# Mutating an antibody against an IrrE N-terminal-like domain-containing protein

Target (residues unprefixed): MTSSREWSRISPEDKSVVQKYFGEIPVKLGGMAKELGIVVKKSPTLPRSISGQIKRLESGMYEIKINKYESLARQRFTLAHEISHFLLHRNEINKLGEIADNVLYRSGASETIEYEANRLAAQIIMPEEAISERQQAIGNNIDENIVDQLAKEFGVSKAVMEIRIAAAEAAE

Starting Fv (heavy chain H:, light chain L:, each numbered sequentially): VH: EVKLVESGEGLVKPGGSLKLSCAASGFLFSESVMSWVRQTPEKRLDWVAYILQNGRRKYYADTVKGRFTISRDNARNTLYLQMSSLKSEDTAMYYCTRYPVYPSGWHGEVWGTGTTVTVSS VL: DIVMTQSQKFMSTSVGDRVSVTCKASQNVKDKLAWYQQKSGQSPKVVIYSARTLASGVPDRFTGSGSGTDFTLTISNVQSEDLAEYFCHQYYSSSQTFGGGTKLEIK

Modelled complex:
Amino acid sequence: MTSSREWSRISPEDKSVVQKYFGEIPVKLGGMAKELGIVVKKSPTLPRSISGQIKRLESGMYEIKINKYESLARQRFTLAHEISHFLLHRNEINKLGEIADNVLYRSGASETIEYEANRLAAQIIMPEEAISERQQAIGNNIDENIVDQLAKEFGVSKAVMEIRIAAAEAAE
Amino acid sequence: EVKLVESGEGLVKPGGSLKLSCAASGFLFSESVMSWVRQTPEKRLDWVAYILQNGRRKYYADTVKGRFTISRDNARNTLYLQMSSLKSEDTAMYYCTRYPVYPSGWHGEVWGTGTTVTVSS
Amino acid sequence: DIVMTQSQKFMSTSVGDRVSVTCKASQNVKDKLAWYQQKSGQSPKVVIYSARTLASGVPDRFTGSGSGTDFTLTISNVQSEDLAEYFCHQYYSSSQTFGGGTKLEIK
């Protein structure tokens, strides 16, 4: 199973919810979010520089807004990214009231938080076991067409899949 | 403060070789996808190469395949471009770029200041 | 390779005006298009990516539009600091390409 530094920081309760969704590809992120107690909305009114945000509602629940005008693959990765903020950075959400993709970029600490969210998002939307199975079946001949096919299967962009495959390979 | 600083400028004859370096700071270099882009004297921008974070997956423009090698040293936070069999059309300002942390695609989010390569008889 | 064409090499405008820079791709690049601003003596700087997404720190008077093959960068309420050359860039294919540039002059 996932052994990343980010994964180890998730509560056992949240891990058990997230892991239920790893058996089906593409991962059903909407169901995952709902089971975590997160309200997800596609928004036509987010600022153009914001792909997504997560905030704590006055009710105590959490809400993720996804920019409706982005591609479906980008919407899916953004949803995984905001779920990752819920899993890893709840204290930051609570302190600031919200996290949006352009709110925290102005400091080194906020860039670290975004790297963490991206790494966990990649593991959630492209689970390690599912990636390993495809790599074993294909071997070392992963070309651009195969990357594109895998990206479509997992419901992510080609760039996201390239990063994921490189992360799964041995370091140089 | 994210920073990219290229070095290795030079004047070389056709057929010669040159190695460029790009010193990176202020971000997690070992987690970042990096690229070289050049700008000709006519101001045309040409993508040269990009390299994924693990240093194993490398992609080249057709015009430089077999002549240029992109590489990285993650321990030293340094990106490299080894150029050989240089031609006059390789004359340009060479920029080091970082692709986005959030994977929206392969656009140059951060650019260095550039270093000049001149290939002249 | 996918050819990116910016048909206007030079454009002239006045402070406060609205100006549009166009870019045509020879093939469908979906939304994998960026716009770069390059001021004299400086490195390029991304202002728009994914065809319409505003880059961090860029004024909201910059707007990207289009998809597929036809793309537009619009600058509303042009300011003197917008004097620059503007390039489009497709990153849909692994063989990435740029437009030839459009130099914006402000009078």

All structures and binding outcomes here were computed, and none was measured.

Candidate 1. H:L52N, H:Q53P and H:G105D replaced a leucine resting on Glu162 and Ala166, a glutamine hydrogen-bonded to the Ile163 backbone, and a glycine grazing Ala159. Predicted affinity fell relative to the starting design. H:Asn52 bonded to Glu162, but proline could not donate the old hydrogen bond. The pose shifted and H:Glu31 lost its salt bridge to Arg119, possibly outweighing the gain.

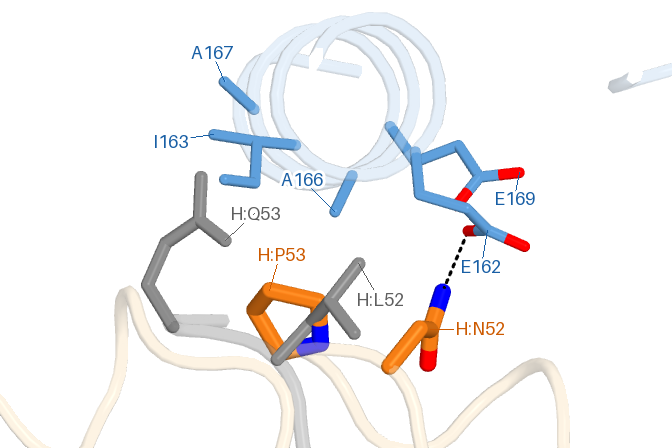
H:L52N and H:Q53P near Glu162, Ile163 and Ala166, with old side chains gray, new ones orange and target residues blue. Only one of the repeated predictions is pictured each time, with dashes for its possible hydrogen bonds; the text follows the consensus of the predictions, so the two can differ.

Candidate 2. H:L28I, H:L52M and H:W106L altered contacts with Tyr115, with Glu162 and Ala166, and with Ala159, Glu162 and Ile163, respectively. The set was computed to be strongly unfavorable. Methionine preserved its packing, but H:Ile28 and H:Leu106 held no stable contact. Losing tryptophan's broad ring and its hydrogen bond to Glu162 probably contributed.

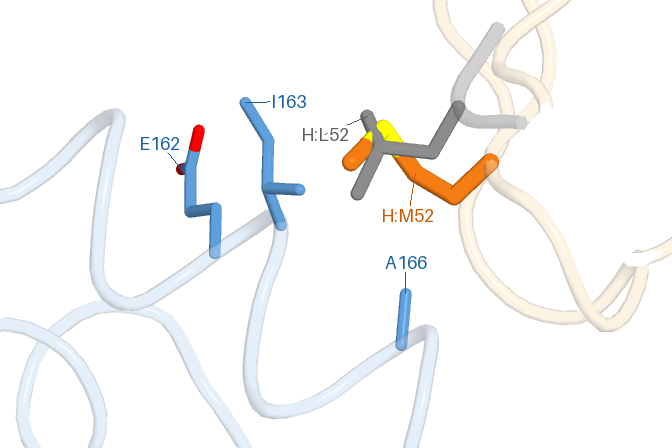
H:L52M beside Glu162, Ile163 and Ala166.

Candidate 3. H:Y50F removed a hydroxyl bonded to Glu162, H:G55A changed a noncontacting residue, and L:L54R replaced a leucine lying against Arg48. The candidate came out behind in the prediction. In a shifted pose, H:Phe50 lost contact and L:Arg54 only brushed Ser49 and Asn102, so two useful interactions had apparently gone.

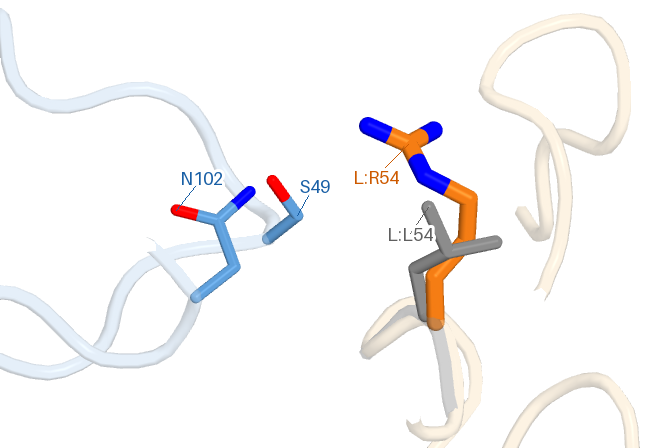
L:L54R near Ser49 and Asn102, with the old binder superimposed on the new pose.

Candidate 4. H:R98L removed a salt bridge to Glu111, while H:V101I enlarged a valine that packed on Tyr115 and bonded through its backbone to Asn118. The pair was predicted to weaken binding sharply. The modelled pose was too uncertain to reveal why.

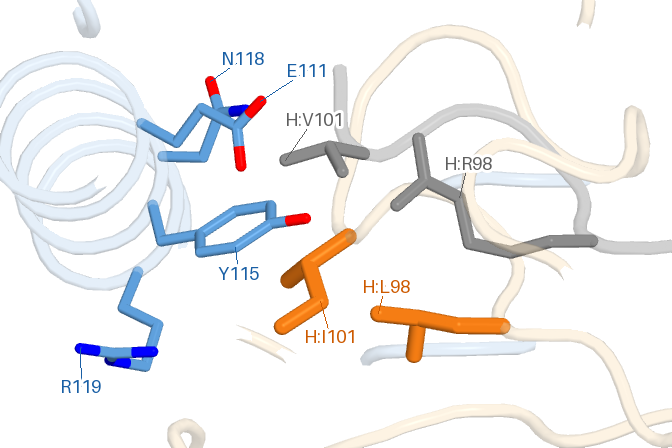
H:R98L and H:V101I with Glu111, Tyr115 and Asn118.

Candidate 5. H:Y102F changed a tyrosine that touched Phe77, Thr78 and His81 and hydrogen-bonded to Thr78. H:W106Y replaced the tryptophan on Ala159, Glu162 and Ile163. Predicted affinity rose, and this became the current lead. H:Phe102 stayed on Phe77, while H:Tyr106 kept the Ala159 and Glu162 packing and the Glu162 hydrogen bond. The Thr78 bonds seemed dispensable, but the reduced contacts did not explain the gain.

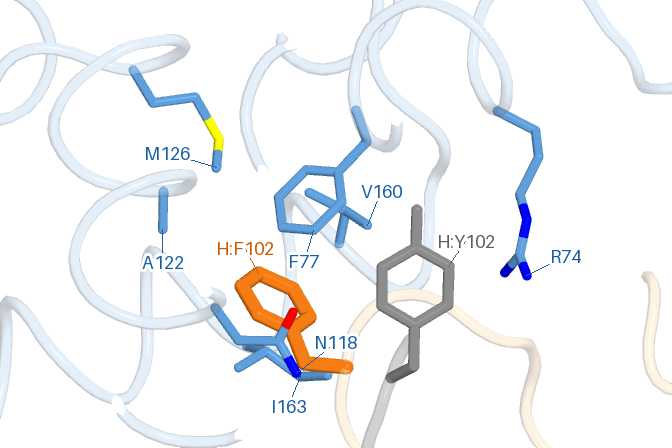
H:Y102F among Arg74, Phe77 and Val160.

Candidate 6. H:N54D changed an asparagine bonded to Glu169 and the Ala166 backbone, H:F102L removed the ring on Phe77, and L:L54F replaced the leucine against Arg48. This combination came out far behind the current lead in the prediction. No reliable pose emerged, leaving the cause unresolved.

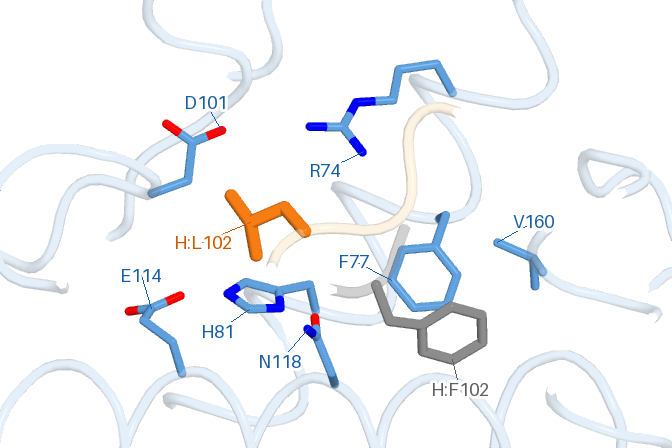
H:F102L near Arg74, Phe77 and His81.

Candidate 7. H:S32H replaced a serine hydrogen-bonded to Tyr115, H:N54D again altered the partner of Ala166 and Glu169, and L:K32E reversed a charge with no stable contact. Together they were computed to be favorable, and all three entered the current lead. H:His32 kept the hydrogen bond and added packing on Tyr115, a plausible source of the gain, though it was never tested alone. H:Asp54 only grazed Ala166 and Ala170, and L:Glu32 brushed Ser157.

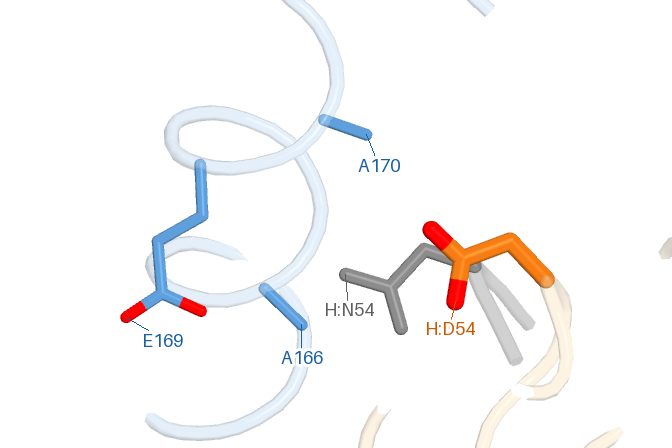
H:N54D beside Ala166, Glu169 and Ala170.

Candidate 8. H:L52M changed a leucine now only skimming Glu162 and Ala166, and L:D31N neutralized an aspartate against Ser71. Predicted affinity fell. Methionine packed on Glu162, Ile163 and Ala166, but L:Asn31 loosened from Ser71 and H:Val101 lost its Asn118 bond. Better local packing may not have repaid those losses.

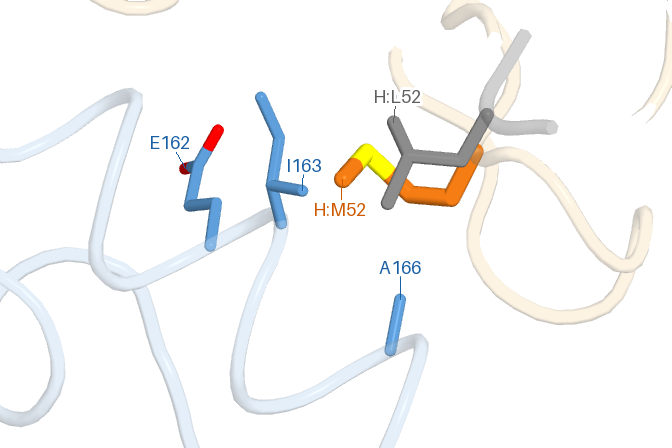
H:L52M against Glu162, Ile163 and Ala166.

Candidate 9. H:V101T changed the valine on Tyr115 and Asn118, and L:T53R a threonine lightly touching Arg48, Glu70 and Arg74. L:Y92S removed a tyrosine that bonded to Asp148 and lay against Lys158. The trio was predicted to weaken binding. H:Thr101 retained both partners, and L:Arg53 formed salt bridges with Glu70 and Asp101. However, the arginine approached the like-charged Arg74 and L:Ser92 lost the tyrosine's grip, either of which could have offset the new bridges.

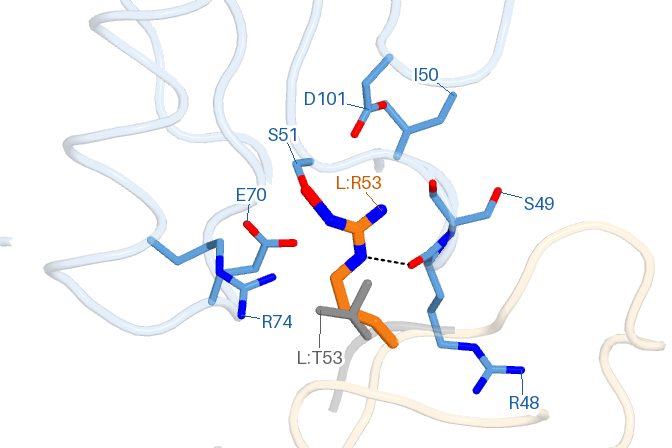
L:T53R among Ser51, Glu70, Arg74 and Asp101.

Candidate 10. H:Y50H replaced a hydrogen-bond partner of Glu162, H:R98I an arginine by now lacking stable contact, and L:Y49E a tyrosine packed and bonded against Arg74. The result was computed to be unfavorable. L:Glu49 made a salt bridge with Arg74, but the shorter H:His50 lost Glu162, and H:Val101 left Tyr115 and Asn118. One charge pair apparently could not compensate.

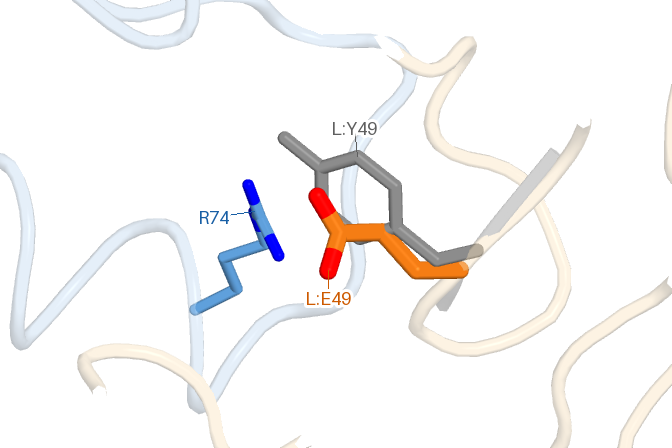
L:Y49E beside Arg74.

Candidate 11. H:Y106N removed the ring on Ala159 and Glu162, and L:S94H replaced a serine bonded to Glu144 through both side chain and backbone. The pair came out behind in the prediction. H:Asn106 hardly reached either partner, although L:His94 kept the backbone bond and gained a bond to Glu162. Polarity without a ring seemed insufficient at H:106.

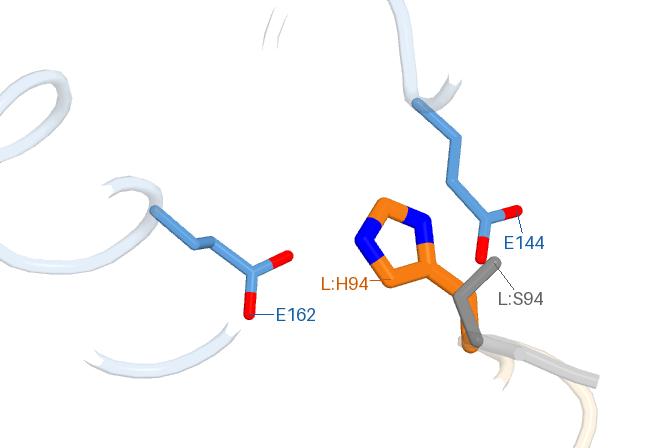
L:S94H with Glu144 and Glu162.

Candidate 12. H:V33G deleted the side chain touching Ile163, and H:Y50R replaced the tyrosine bonded to Glu162. Predicted affinity fell steeply. H:Arg50 formed a salt bridge with Glu162, but glycine lost Ile163, and bonds to Asn118 and Arg74 disappeared elsewhere. Giving up hydrophobic packing while adding backbone flexibility was a likely cost.

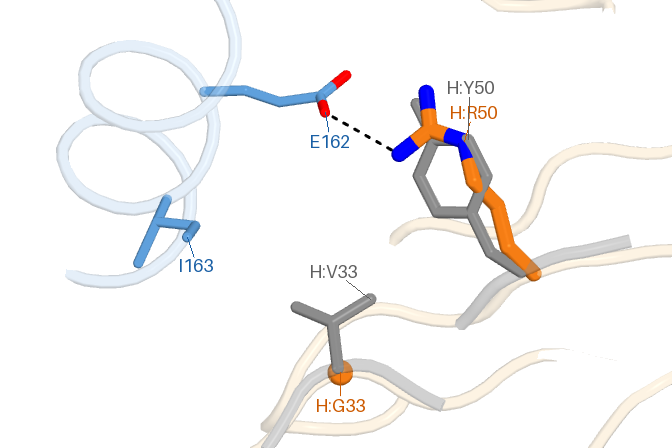
H:V33G and H:Y50R near Glu162 and Ile163.

Candidate 13. H:S104D added charge where serine brushed Ser157, Ala159, Val160 and Ile163, and H:E109V changed a noncontacting glutamate. These mutations were predicted to weaken binding. H:Asp104 bonded to Asn118 in a shifted pose, and H:Tyr106 left Ala159 and Glu162. The serine's mostly nonpolar surroundings may have suited a carboxylate poorly.

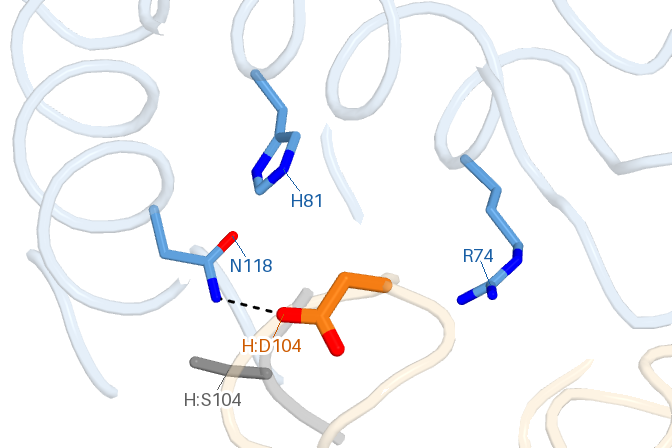
H:S104D near Arg74, His81 and Asn118, with the old binder superimposed on the new pose.

Candidate 14. H:L52P and L:S56D replaced residues in light contact, the first with Glu162 and Ala166 and the second with Ser49. The candidate came out far behind in the prediction. Proline packed on Ala166, L:Asp56 held no contact, and bonds to Asn118 and Arg74 were lost. Proline may have strained its loop, but the contacts did not clearly explain so large a drop.

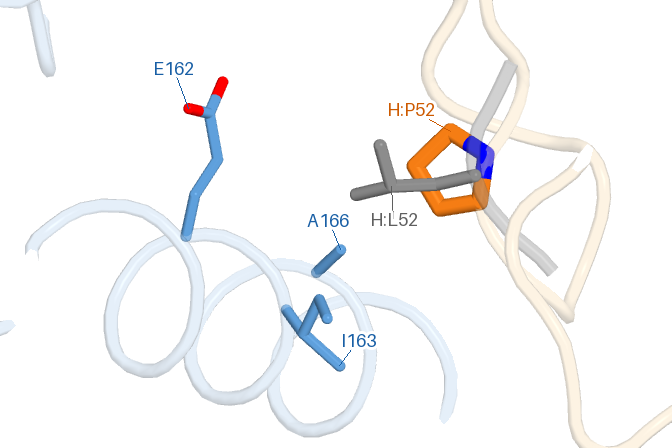
H:L52P beside Glu162, Ile163 and Ala166.

Candidate 15. H:S104N enlarged the serine near Ala159 and Val160, and L:Y92F removed the hydroxyl from the partner of Asp148 and Lys158. The pair was computed to be unfavorable. H:Asn104 bonded to Arg74, but L:Phe92 lost Asp148 and only skimmed Lys158. As with serine at L:92, this suggested that tyrosine's hydroxyl held the residue in place.

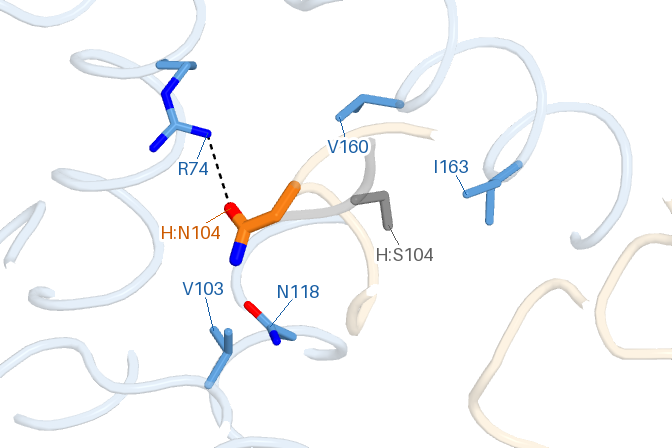
H:S104N near Arg74, Asn118 and Val160.

Candidate 16. H:E31V replaced a glutamate that lay on Tyr115 and paired with Arg119, and H:Y106I replaced the tyrosine on Ala159 and Glu162. Predicted affinity fell sharply. The new side chains still touched Tyr115 and Ala159, respectively, but neither could supply the polar interaction with Arg119 or Glu162, which probably mattered.

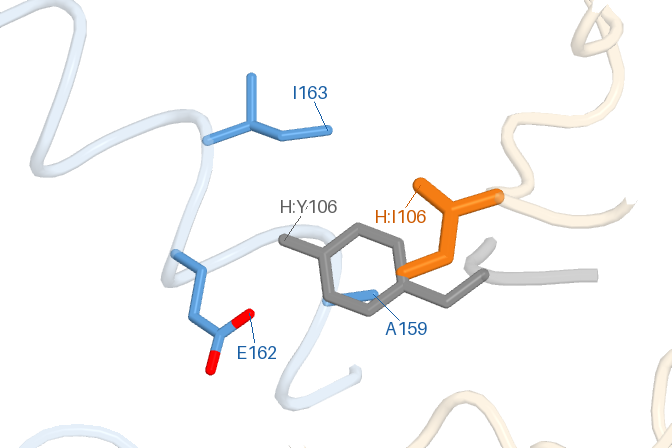
H:Y106I near Ala159, Glu162 and Ile163.

Candidate 17. H:S104D again changed the serine near Val160, L:L54I the leucine on Arg48 and Ser49, and L:S94L the serine bonded to Glu144. The set was predicted to weaken binding. H:Asp104 paired with Arg74, but L:Ser50 lost its bond to that arginine. L:Ile54 lost the backbone bond to Arg48 and L:Leu94 the side-chain bond to Glu144, so the retained packing was probably too little.

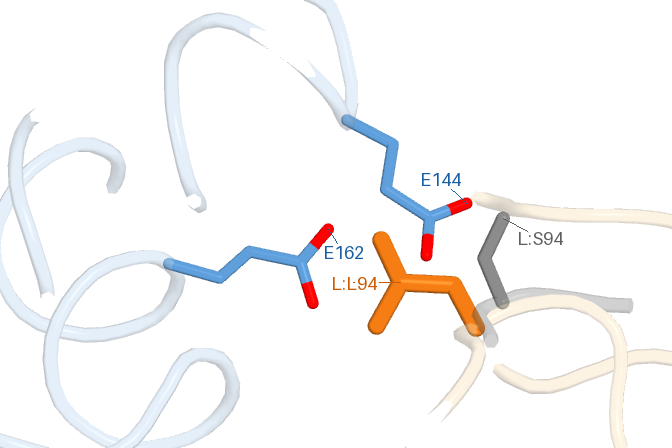
L:S94L with Glu144 and Glu162.

Candidate 7 was the best overall, far ahead of the start in the prediction and with a confidently modelled interface. It carried H:S32H, H:N54D, H:Y102F, H:W106Y and L:K32E.

Final Fv: VH: EVKLVESGEGLVKPGGSLKLSCAASGFLFSEHVMSWVRQTPEKRLDWVAYILQDGRRKYYADTVKGRFTISRDNARNTLYLQMSSLKSEDTAMYYCTRYPVFPSGYHGEVWGTGTTVTVSS VL: DIVMTQSQKFMSTSVGDRVSVTCKASQNVKDELAWYQQKSGQSPKVVIYSARTLASGVPDRFTGSGSGTDFTLTISNVQSEDLAEYFCHQYYSSSQTFGGGTKLEIK

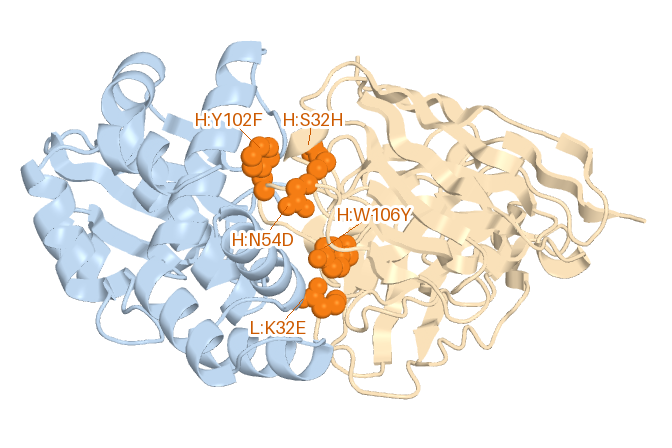
The final complex, with the target pale blue, the binder pale orange and mutated side chains as orange spheres.

Because mutations came in groups, the preferences at single positions are inferences. On the heavy chain, the predictions favored surrounding Tyr115 with H:Leu28, H:Glu31, H:His32 and H:Val101, while keeping the Arg119 salt bridge and the Asn118 backbone bond. They favored aromatic hydrogen-bond donors for Glu162 (H:Tyr50 and H:Tyr106) and a hydrophobic H:Val33 for Ile163. H:Phe102 and H:Pro103 supplied nonpolar rings around Phe77 and His81, and H:Arg57 paired with Glu169.

On the light chain, they favored L:Tyr49 and L:Ser50 at Arg74, L:Leu54 at Arg48, and hydroxyls on L:Tyr92 and L:Ser94 for Asp148 and Glu144.

The predictions argued against nonaromatic residues at H:106, replacing H:Tyr50 or H:Leu52, enlarging H:Ser104, and adding salt bridges at the expense of existing packing and hydrogen bonds.